# Minibinder interface review: a Plectin/eS10 N-terminal domain

The target was a Plectin/eS10 N-terminal domain-containing protein from Tubulinosematidae.

Target sequence: MRRIKTEHILLMKKHLAEKNGIVVEDIVKGNHPVLNIPNLDVMCFCKSLEGKGMAKKTHVWKHSFYTLTKEGIIKLREELSYDVVLSVNLEQTANLNEETAIIN

Starting binder: SKIREIKKLIKPAIKMIEKKGEDKNLIIFWLEYIVVMLEKRKEKKAAKSMKPVIEALKSGSSSSDKLAKMLYAVLKELQ

In silico complex, binder last:
């Protein structure tokens, strides 16, 4: 499994948690049109989810759909909730500083 | 040719809508992906036409036949 940047993993997790699935073109070249990350990163990450029973693959003309299973939805949202809580705390700290400068 | 590829994505959506028992969330997700592809291709009218189909699916307010008809209309707009 290729090493995927942490930023790209977070983008895919957020997308999957929001949409309960992701579509990727079956071409290793190029970037995902929504996430603007390499298609290969999406493929590799989603194949890992499929192997864990967290996603199911459906093939549609030159594209692969990965939809989260019920187990996948629960587990991915738990994983993301820890990361989201940390991000919200950092954003709240940054927003608090910016609120004194921007709001009002 | 890129429009032709998007049209090939819409046809499976029509079949999924016409086939009873299909996962509604999968169909919605597929259509939303197509909207992104249409917007990236600057097919603004077709993307706009897709959104009522998605809303009707989410609300359950339209029959499968009506939804399929709406998608066939989107295909014609891409001609």
């Amino acid at each position: 499994m290729r090493r995927i940047k942490t930023e790209h993993i977070l983008l895919m997790k957020k997308h999957l948690a929001e949409k309960n699935g992701i579509v990727v073109e079956d071409i290793v070249k190029g970037n995902h049109p929504v996430l603007n990350i390499p298609n290969l990163d999406v493929m590799c990450f989603c194949k890992s989810l499929e192997g864990k029973g967290m996603a199911k693959k459906t093939h549609v003309w030159k594209h692969s759909f990965y939809t989260l299973t019920k187990e996948g939805i629960i587990k991915l949202r738990e994983e993301l909730s820890y990361d989201v809580v940390l991000s919200v705390n950092l954003e709240q700290t940054a927003n608090l500083n910016e609120e004194t400068a921007i709001i009002n | 040719s890129k429009i032709r590829e998007i049209k090939k994505l819409i046809k499976p959506a029509i079949k999924m809508i016409e086939k009873k028992g299909e996962d509604k969330n999968l169909i919605i997700f597929w259509l939303e992906y197509i909207v992104v592809m249409l917007e990236k291709r600057k097919e603004k009218k077709a993307a706009k036409s897709m959104k009522p189909v998605i809303e009707a699916l989410k609300s359950g307010s339209s029959s499968s036949d009506k939804l399929a008809k709406m998608l066939y209309a989107v295909l014609k707009e891409l001609q």

All structures and binding outcomes here were predicted from models of the interface, not measured.

## Helix 1 and the target's W61 loop

The first mutant of the binder carried K8->M, I10->V, V36->T and Y72->R. K8 had rested on target W61 and V36 on target V34, while the other two made no steady contact. The set was predicted to be tolerated, and the starting design remained the reference, the best so far, on which each mutant was built. M8 still met W61, suggesting that this contact needed no charge; T36 only grazed V34.

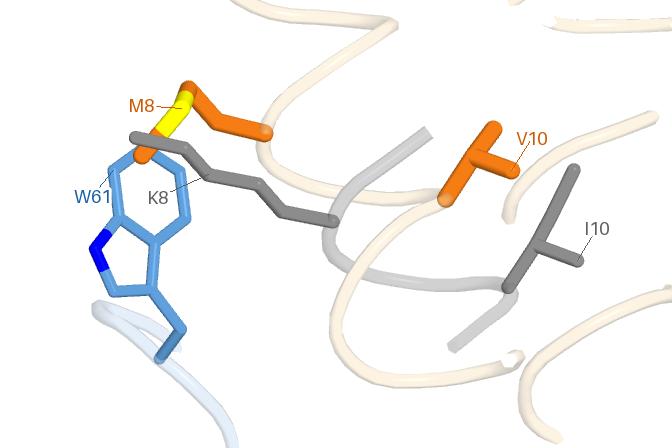
K8->M and I10->V near target W61, with old side chains gray, new ones orange and target residues blue. Only one of the repeated predictions is pictured each time, with dashes for its possible hydrogen bonds; the text follows the consensus of the predictions, so the two can differ.

E5->R and L9->E altered a glutamate near the like-charged target E25 and a leucine lying against target H63. Predicted binding was about the same, and the reference stayed. The mutant could not be placed with confidence, so any relief of repulsion remained uncertain.

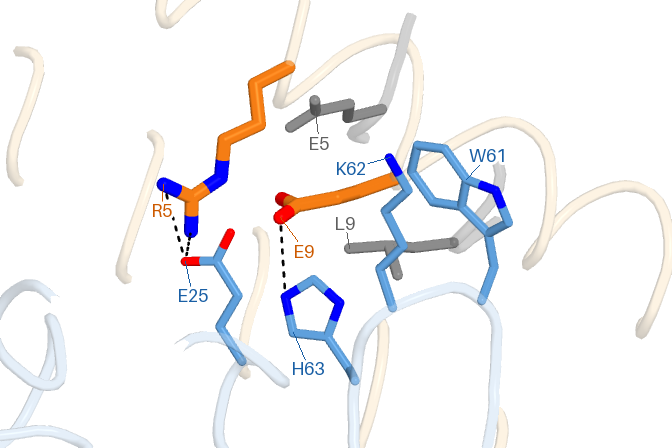
L9->E and E5->R beside target E25, W61, K62 and H63.

## Helix 2 and the target's strands

F29->I and Y33->I replaced two aromatics. F29 had covered target K19, G21, I22 and V23, while Y33 lay on target V23 and hydrogen-bonded to target H63. The pair was predicted to be damaging and was dropped. No reliable pose emerged, though isoleucine could not have supplied the tyrosine's hydrogen bond.

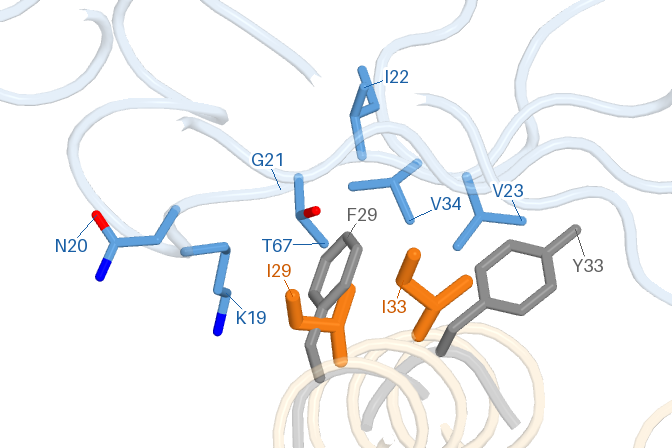
F29->I and Y33->I with target K19, G21, I22, V23 and V34.

Next came L9->M, L26->V, F29->Y and K40->R. L9 had touched target H63, L26 target F65, and F29 the stretch around target G21; K40 hydrogen-bonded to the backbone of target P33. The modelled interaction was essentially unchanged, as was the reference. M9, V26 and R40 preserved their contacts, Y29 hydrogen-bonded to target H15, and binder M16 reached target V60, all without net benefit.

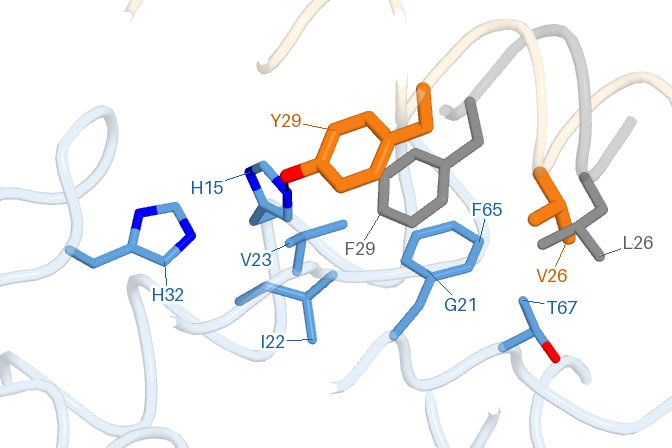
F29->Y and L26->V with target H15, G21, V23 and F65.

F29->L exchanged the ring over target K19, G21, I22 and V23, alongside K66->E away from the interface. This mutant was predicted to bind far more tightly and became the reference. L29 sat on target G21 and F65. Binder Y33 and V36 gained target P33, while L9 and P12 lost target H63 and V60. A smaller side chain may have let helix 2 settle better, although the two mutations were not separated.

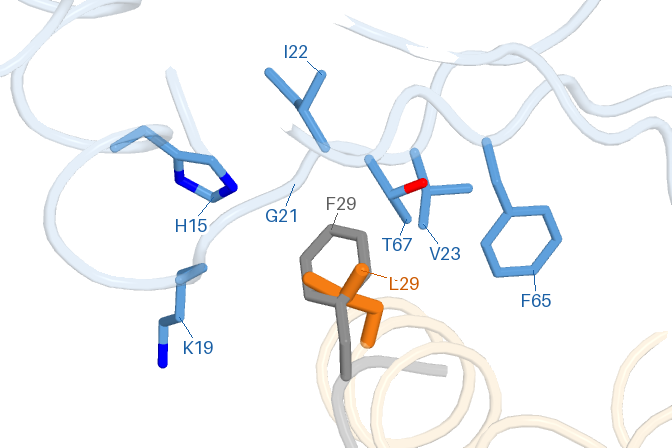
F29->L among target K19, G21, I22, V23 and F65.

N25->L, V35->L and L75->I changed residues with no steady target contact. Predicted binding was stronger, and all three were carried forward. Only L25 reached the target, at N20 and T67, so added nonpolar packing there was the likeliest explanation.

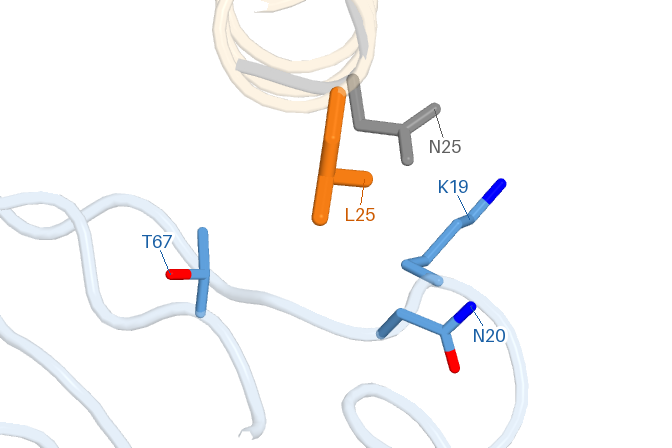
N25->L beside target K19, N20 and T67.

L29->F restored the ring at target G21, while Y33->F removed the hydroxyl from a residue touching target V23, P33 and H63. The modelled interaction became much weaker, and the mutant was discarded. It had no dependable pose; renewed bulk at 29 and loss of the H63 hydrogen bond were both plausible causes.

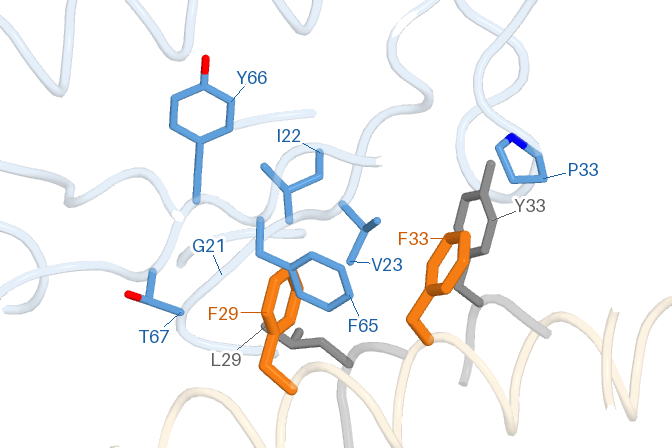
L29->F and Y33->F with target G21, V23, P33 and F65.

## The flanks and centre of the contact face

Another mutant combined L9->A, V36->T and K69->R. L9 had contacted target W61 and H63, V36 target P33 and V34, and K69 nothing steadily. It was predicted to bind far more weakly and was not kept. A9 lost touch with the target, T36 kept only V34, and the binder shifted. Y33 lost its bond to target H63, and new contacts, including a salt bridge from binder K48 to target E25, did not compensate. Since V36->T had been tolerated earlier, shortening L9 was the main suspect.

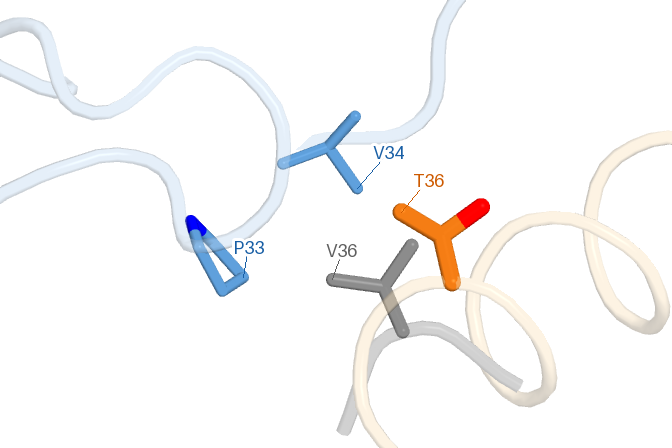
V36->T beside target P33 and V34.

L29->Q and Y33->W replaced the leucine on target G21 and the tyrosine bonded to target H63. Predicted binding was far weaker, leaving the reference in place. With no trustworthy pose, a polar amide at 29 and an oversized ring at 33 were only possible explanations.

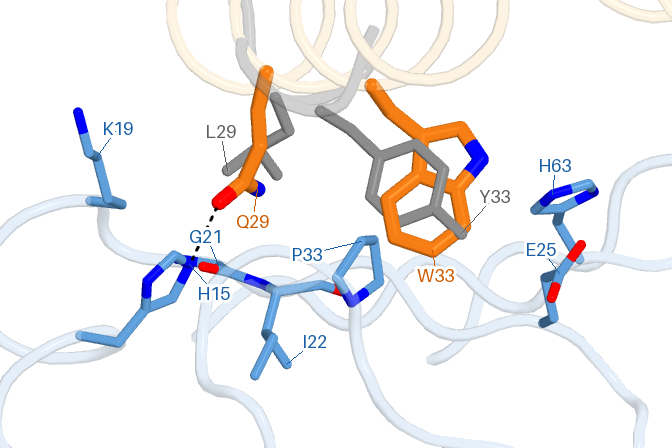
Y33->W and L29->Q with target K19, G21, P33 and H63.

L25->M, L26->M, L29->I and E32->A ran along helix 2. The leucines had touched target N20 and T67, T58 and F65, and G21, respectively; E32 formed a salt bridge with target K19. The set was predicted to be very damaging and was dropped. M26 and I29 stayed in contact, but M25 merely brushed K19 and A32 made no steady contact. Lost packing at 25 and the missing salt bridge probably both mattered.

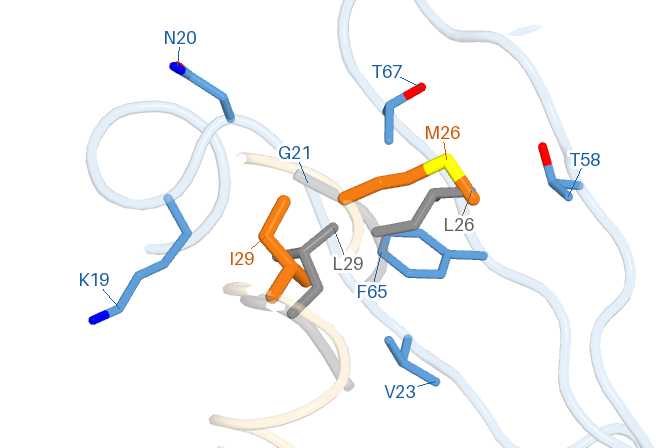
L29->I and L26->M with target G21, T58, F65 and T67.

V36->T and M37->L came with R41->Q and S62->A. V36 had rested on target P33 and V34, and M37 on P33; the others made no steady contact. The mutant was predicted to bind more tightly and became the reference. T36 and L37 kept the same partners, so the contacts did not explain the gain.

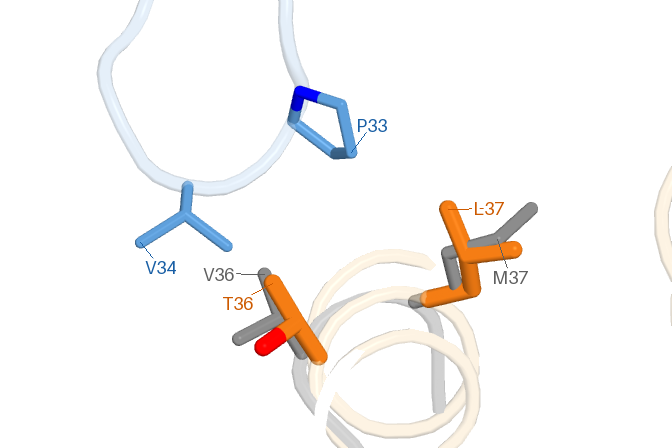
V36->T and M37->L beside target P33 and V34.

L26->M and K40->N altered the leucine on target T58 and F65 and the lysine hydrogen-bonded to target N36 and the P33 backbone. The modelled interaction got far weaker, and neither was kept. M26 retained its partners, but N40 scarcely reached P33. Binder W30 and Y33 lost their packing and hydrogen bond, respectively, to target H63, and T36 left P33. Asparagine was probably too short, though M26 could not be cleared.

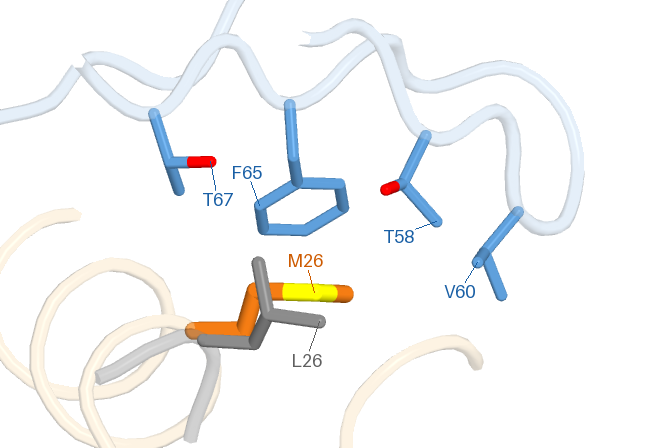
L26->M among target T58, V60, F65 and T67.

## The outer surface

K2->M, K69->R and A73->K involved no residue in steady contact with the target. They were predicted to be tolerated, and the reference stood. The replacements also stayed clear of the interface, which further pointed away from K69->R as the cause of the earlier loss.

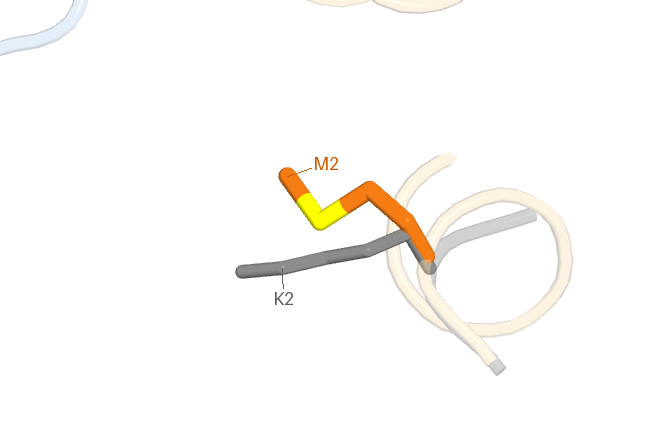
K2->M, with no target residue close enough to draw.

## From target K19 across to W61

K8->R, L9->F, L29->M and E32->K spanned helices 1 and 2. K8 had grazed target W61, L9 lay against it, L29 met target G21 and F65, and E32 paired with target K19. Predicted binding was much weaker, so the set was dropped. R8, F9 and M29 all made broader contact, but K32 put a positive charge beside K19, the likeliest cause. Binder L25 also lost target T67, and K40 its bond to target N36.

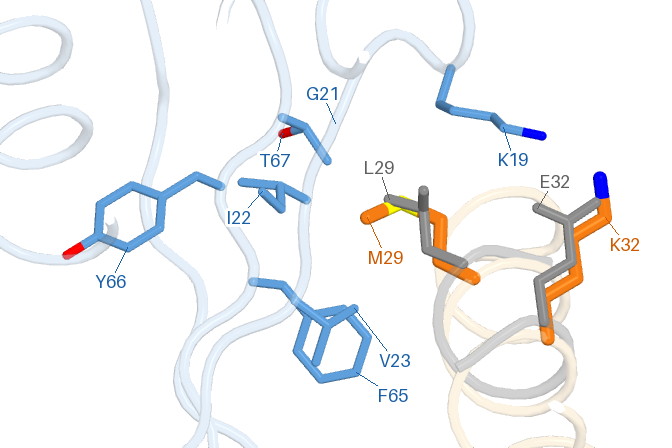
L29->M and E32->K with target K19, G21, V23 and F65.

L25->R, L29->K, Y33->D and K40->M replaced the residues contacting target N20 and T67, G21 and F65, V23 and H63, and the P33 loop, respectively. The mutant was predicted to bind far more weakly and was discarded. Its placement was uncertain, but charging three packing positions probably made them costly to bury, and methionine could not reproduce the lysine's hydrogen bonds.

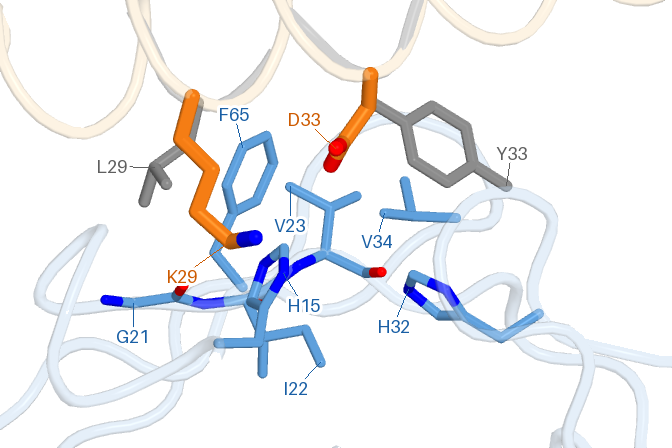
Y33->D and L29->K, laid onto the reference pose, with target G21, V23, V34 and F65.

In the mutant with L9->Y, P12->R, L29->Y and E32->K, the outgoing L9 had touched target W61, P12 had skimmed target V60 and W61, L29 met target G21 and F65, and E32 bridged to target K19. The combination was predicted to be severely damaging and was not kept. No credible pose resulted; charge reversal at 32 and bulk at 29 were again suspects.

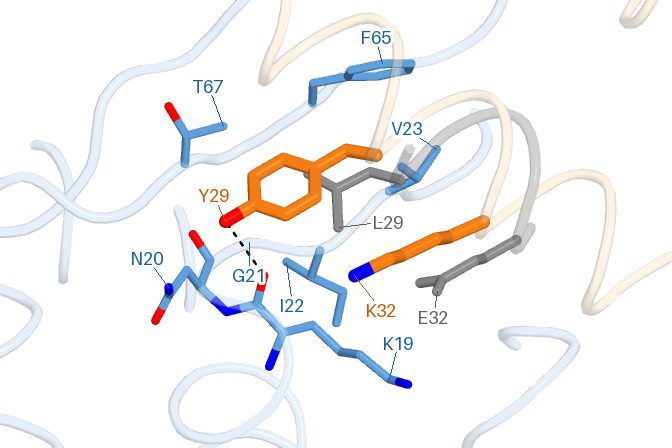
L29->Y and E32->K with target K19, G21, V23 and F65.

P12->V replaced the proline that skimmed target V60 and W61, and E22->G a loop residue with no steady contact. The modelled interaction got stronger, making this the reference. V12 packed against W61. Better nonpolar contact, or removal of a proline from helix 1, may have helped, though G22 could also have contributed.

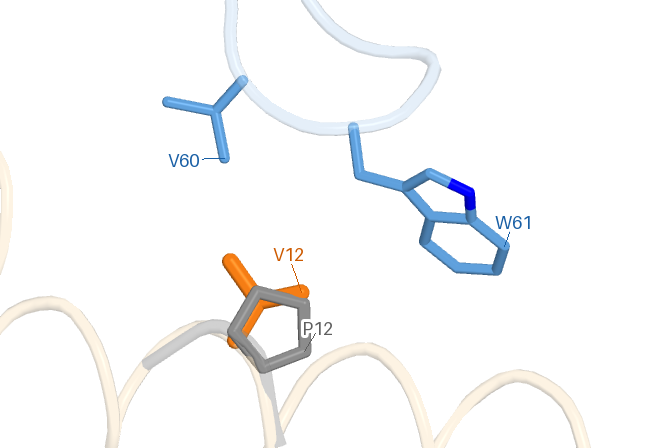
P12->V beside target V60 and W61.

E5->I, L29->R and E32->R changed a glutamate at the fringe of target W61 and K62, the leucine on target G21 and F65, and the partner of target K19. Predicted binding was far weaker, and the reference held. The pose was unresolved, but both arginines would probably have been repelled by K19.

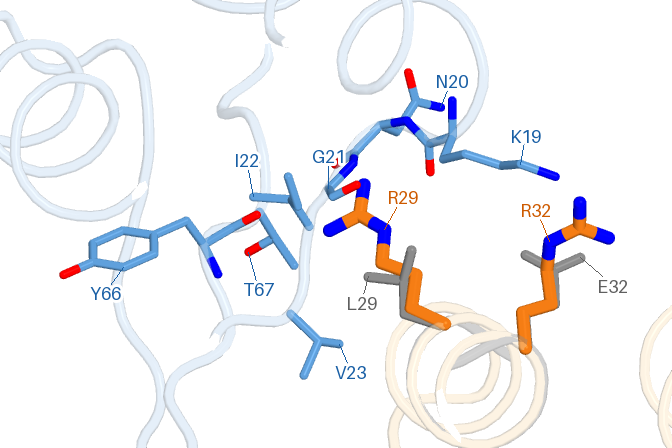
L29->R and E32->R, laid onto the reference pose, with target K19, G21, V23 and T67.

W30->A, E32->P and Y33->N replaced the tryptophan covering target V23, V60, H63 and F65, the salt bridge to target K19, and the tyrosine bonded to H63. This mutant was predicted to bind much more weakly and was dropped. It had no reliable pose, consistent with losing two large rings and putting proline inside a helix.

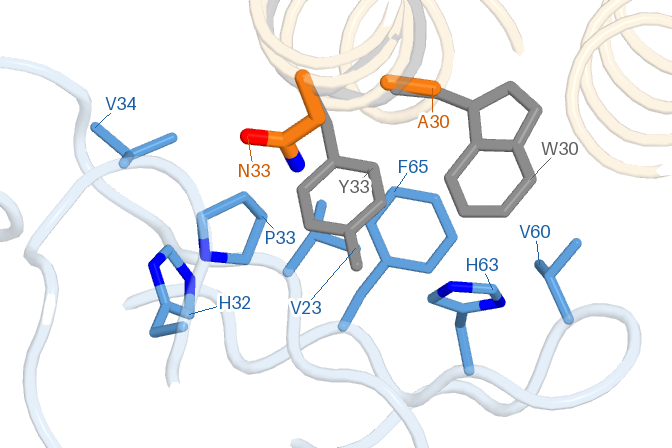
Y33->N and W30->A, laid onto the reference pose, with target V23, P33, V60, H63 and F65.

## The interface as a whole

The best design carried P12->V, E22->G, N25->L, F29->L, V35->L, V36->T, M37->L, R41->Q, S62->A, K66->E and L75->I. It was predicted to bind far more tightly than the start, with a confidently modelled interface.

Final binder: SKIREIKKLIKVAIKMIEKKGGDKLLIILWLEYILTLLEKQKEKKAAKSMKPVIEALKSGSASSDELAKMLYAVIKELQ

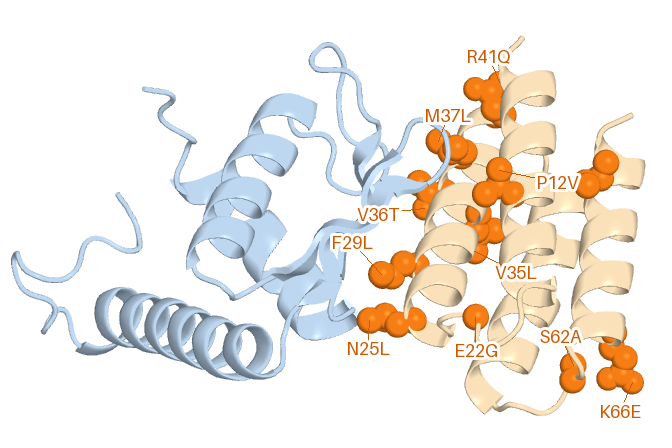
The final complex, with the target pale blue, the binder pale orange and side chains differing from the start as orange spheres.

The predictions favored a largely nonpolar face on helix 2: leucines at binder positions 25, 26 and 29 against target N20, G21, T58, F65 and T67, with W30 and Y33 over target V23 and H63. Polar contacts completed it, from E32 to target K19, Y33 to H63, and the long, basic K40 to target N36 and the P33 backbone. T36 and L37 suited the P33 loop, while L9 and V12 supplied nonpolar contact with target W61.

Mutations came in groups, so individual preferences remained inferences. The predictions argued against replacing Y33 or the acid at 32, putting aromatic or charged residues at 29, placing methionine at 26, and truncating L9, W30 or K40. Above all, they favored keeping binder positions 29 and 32 free of positive charge beside target K19.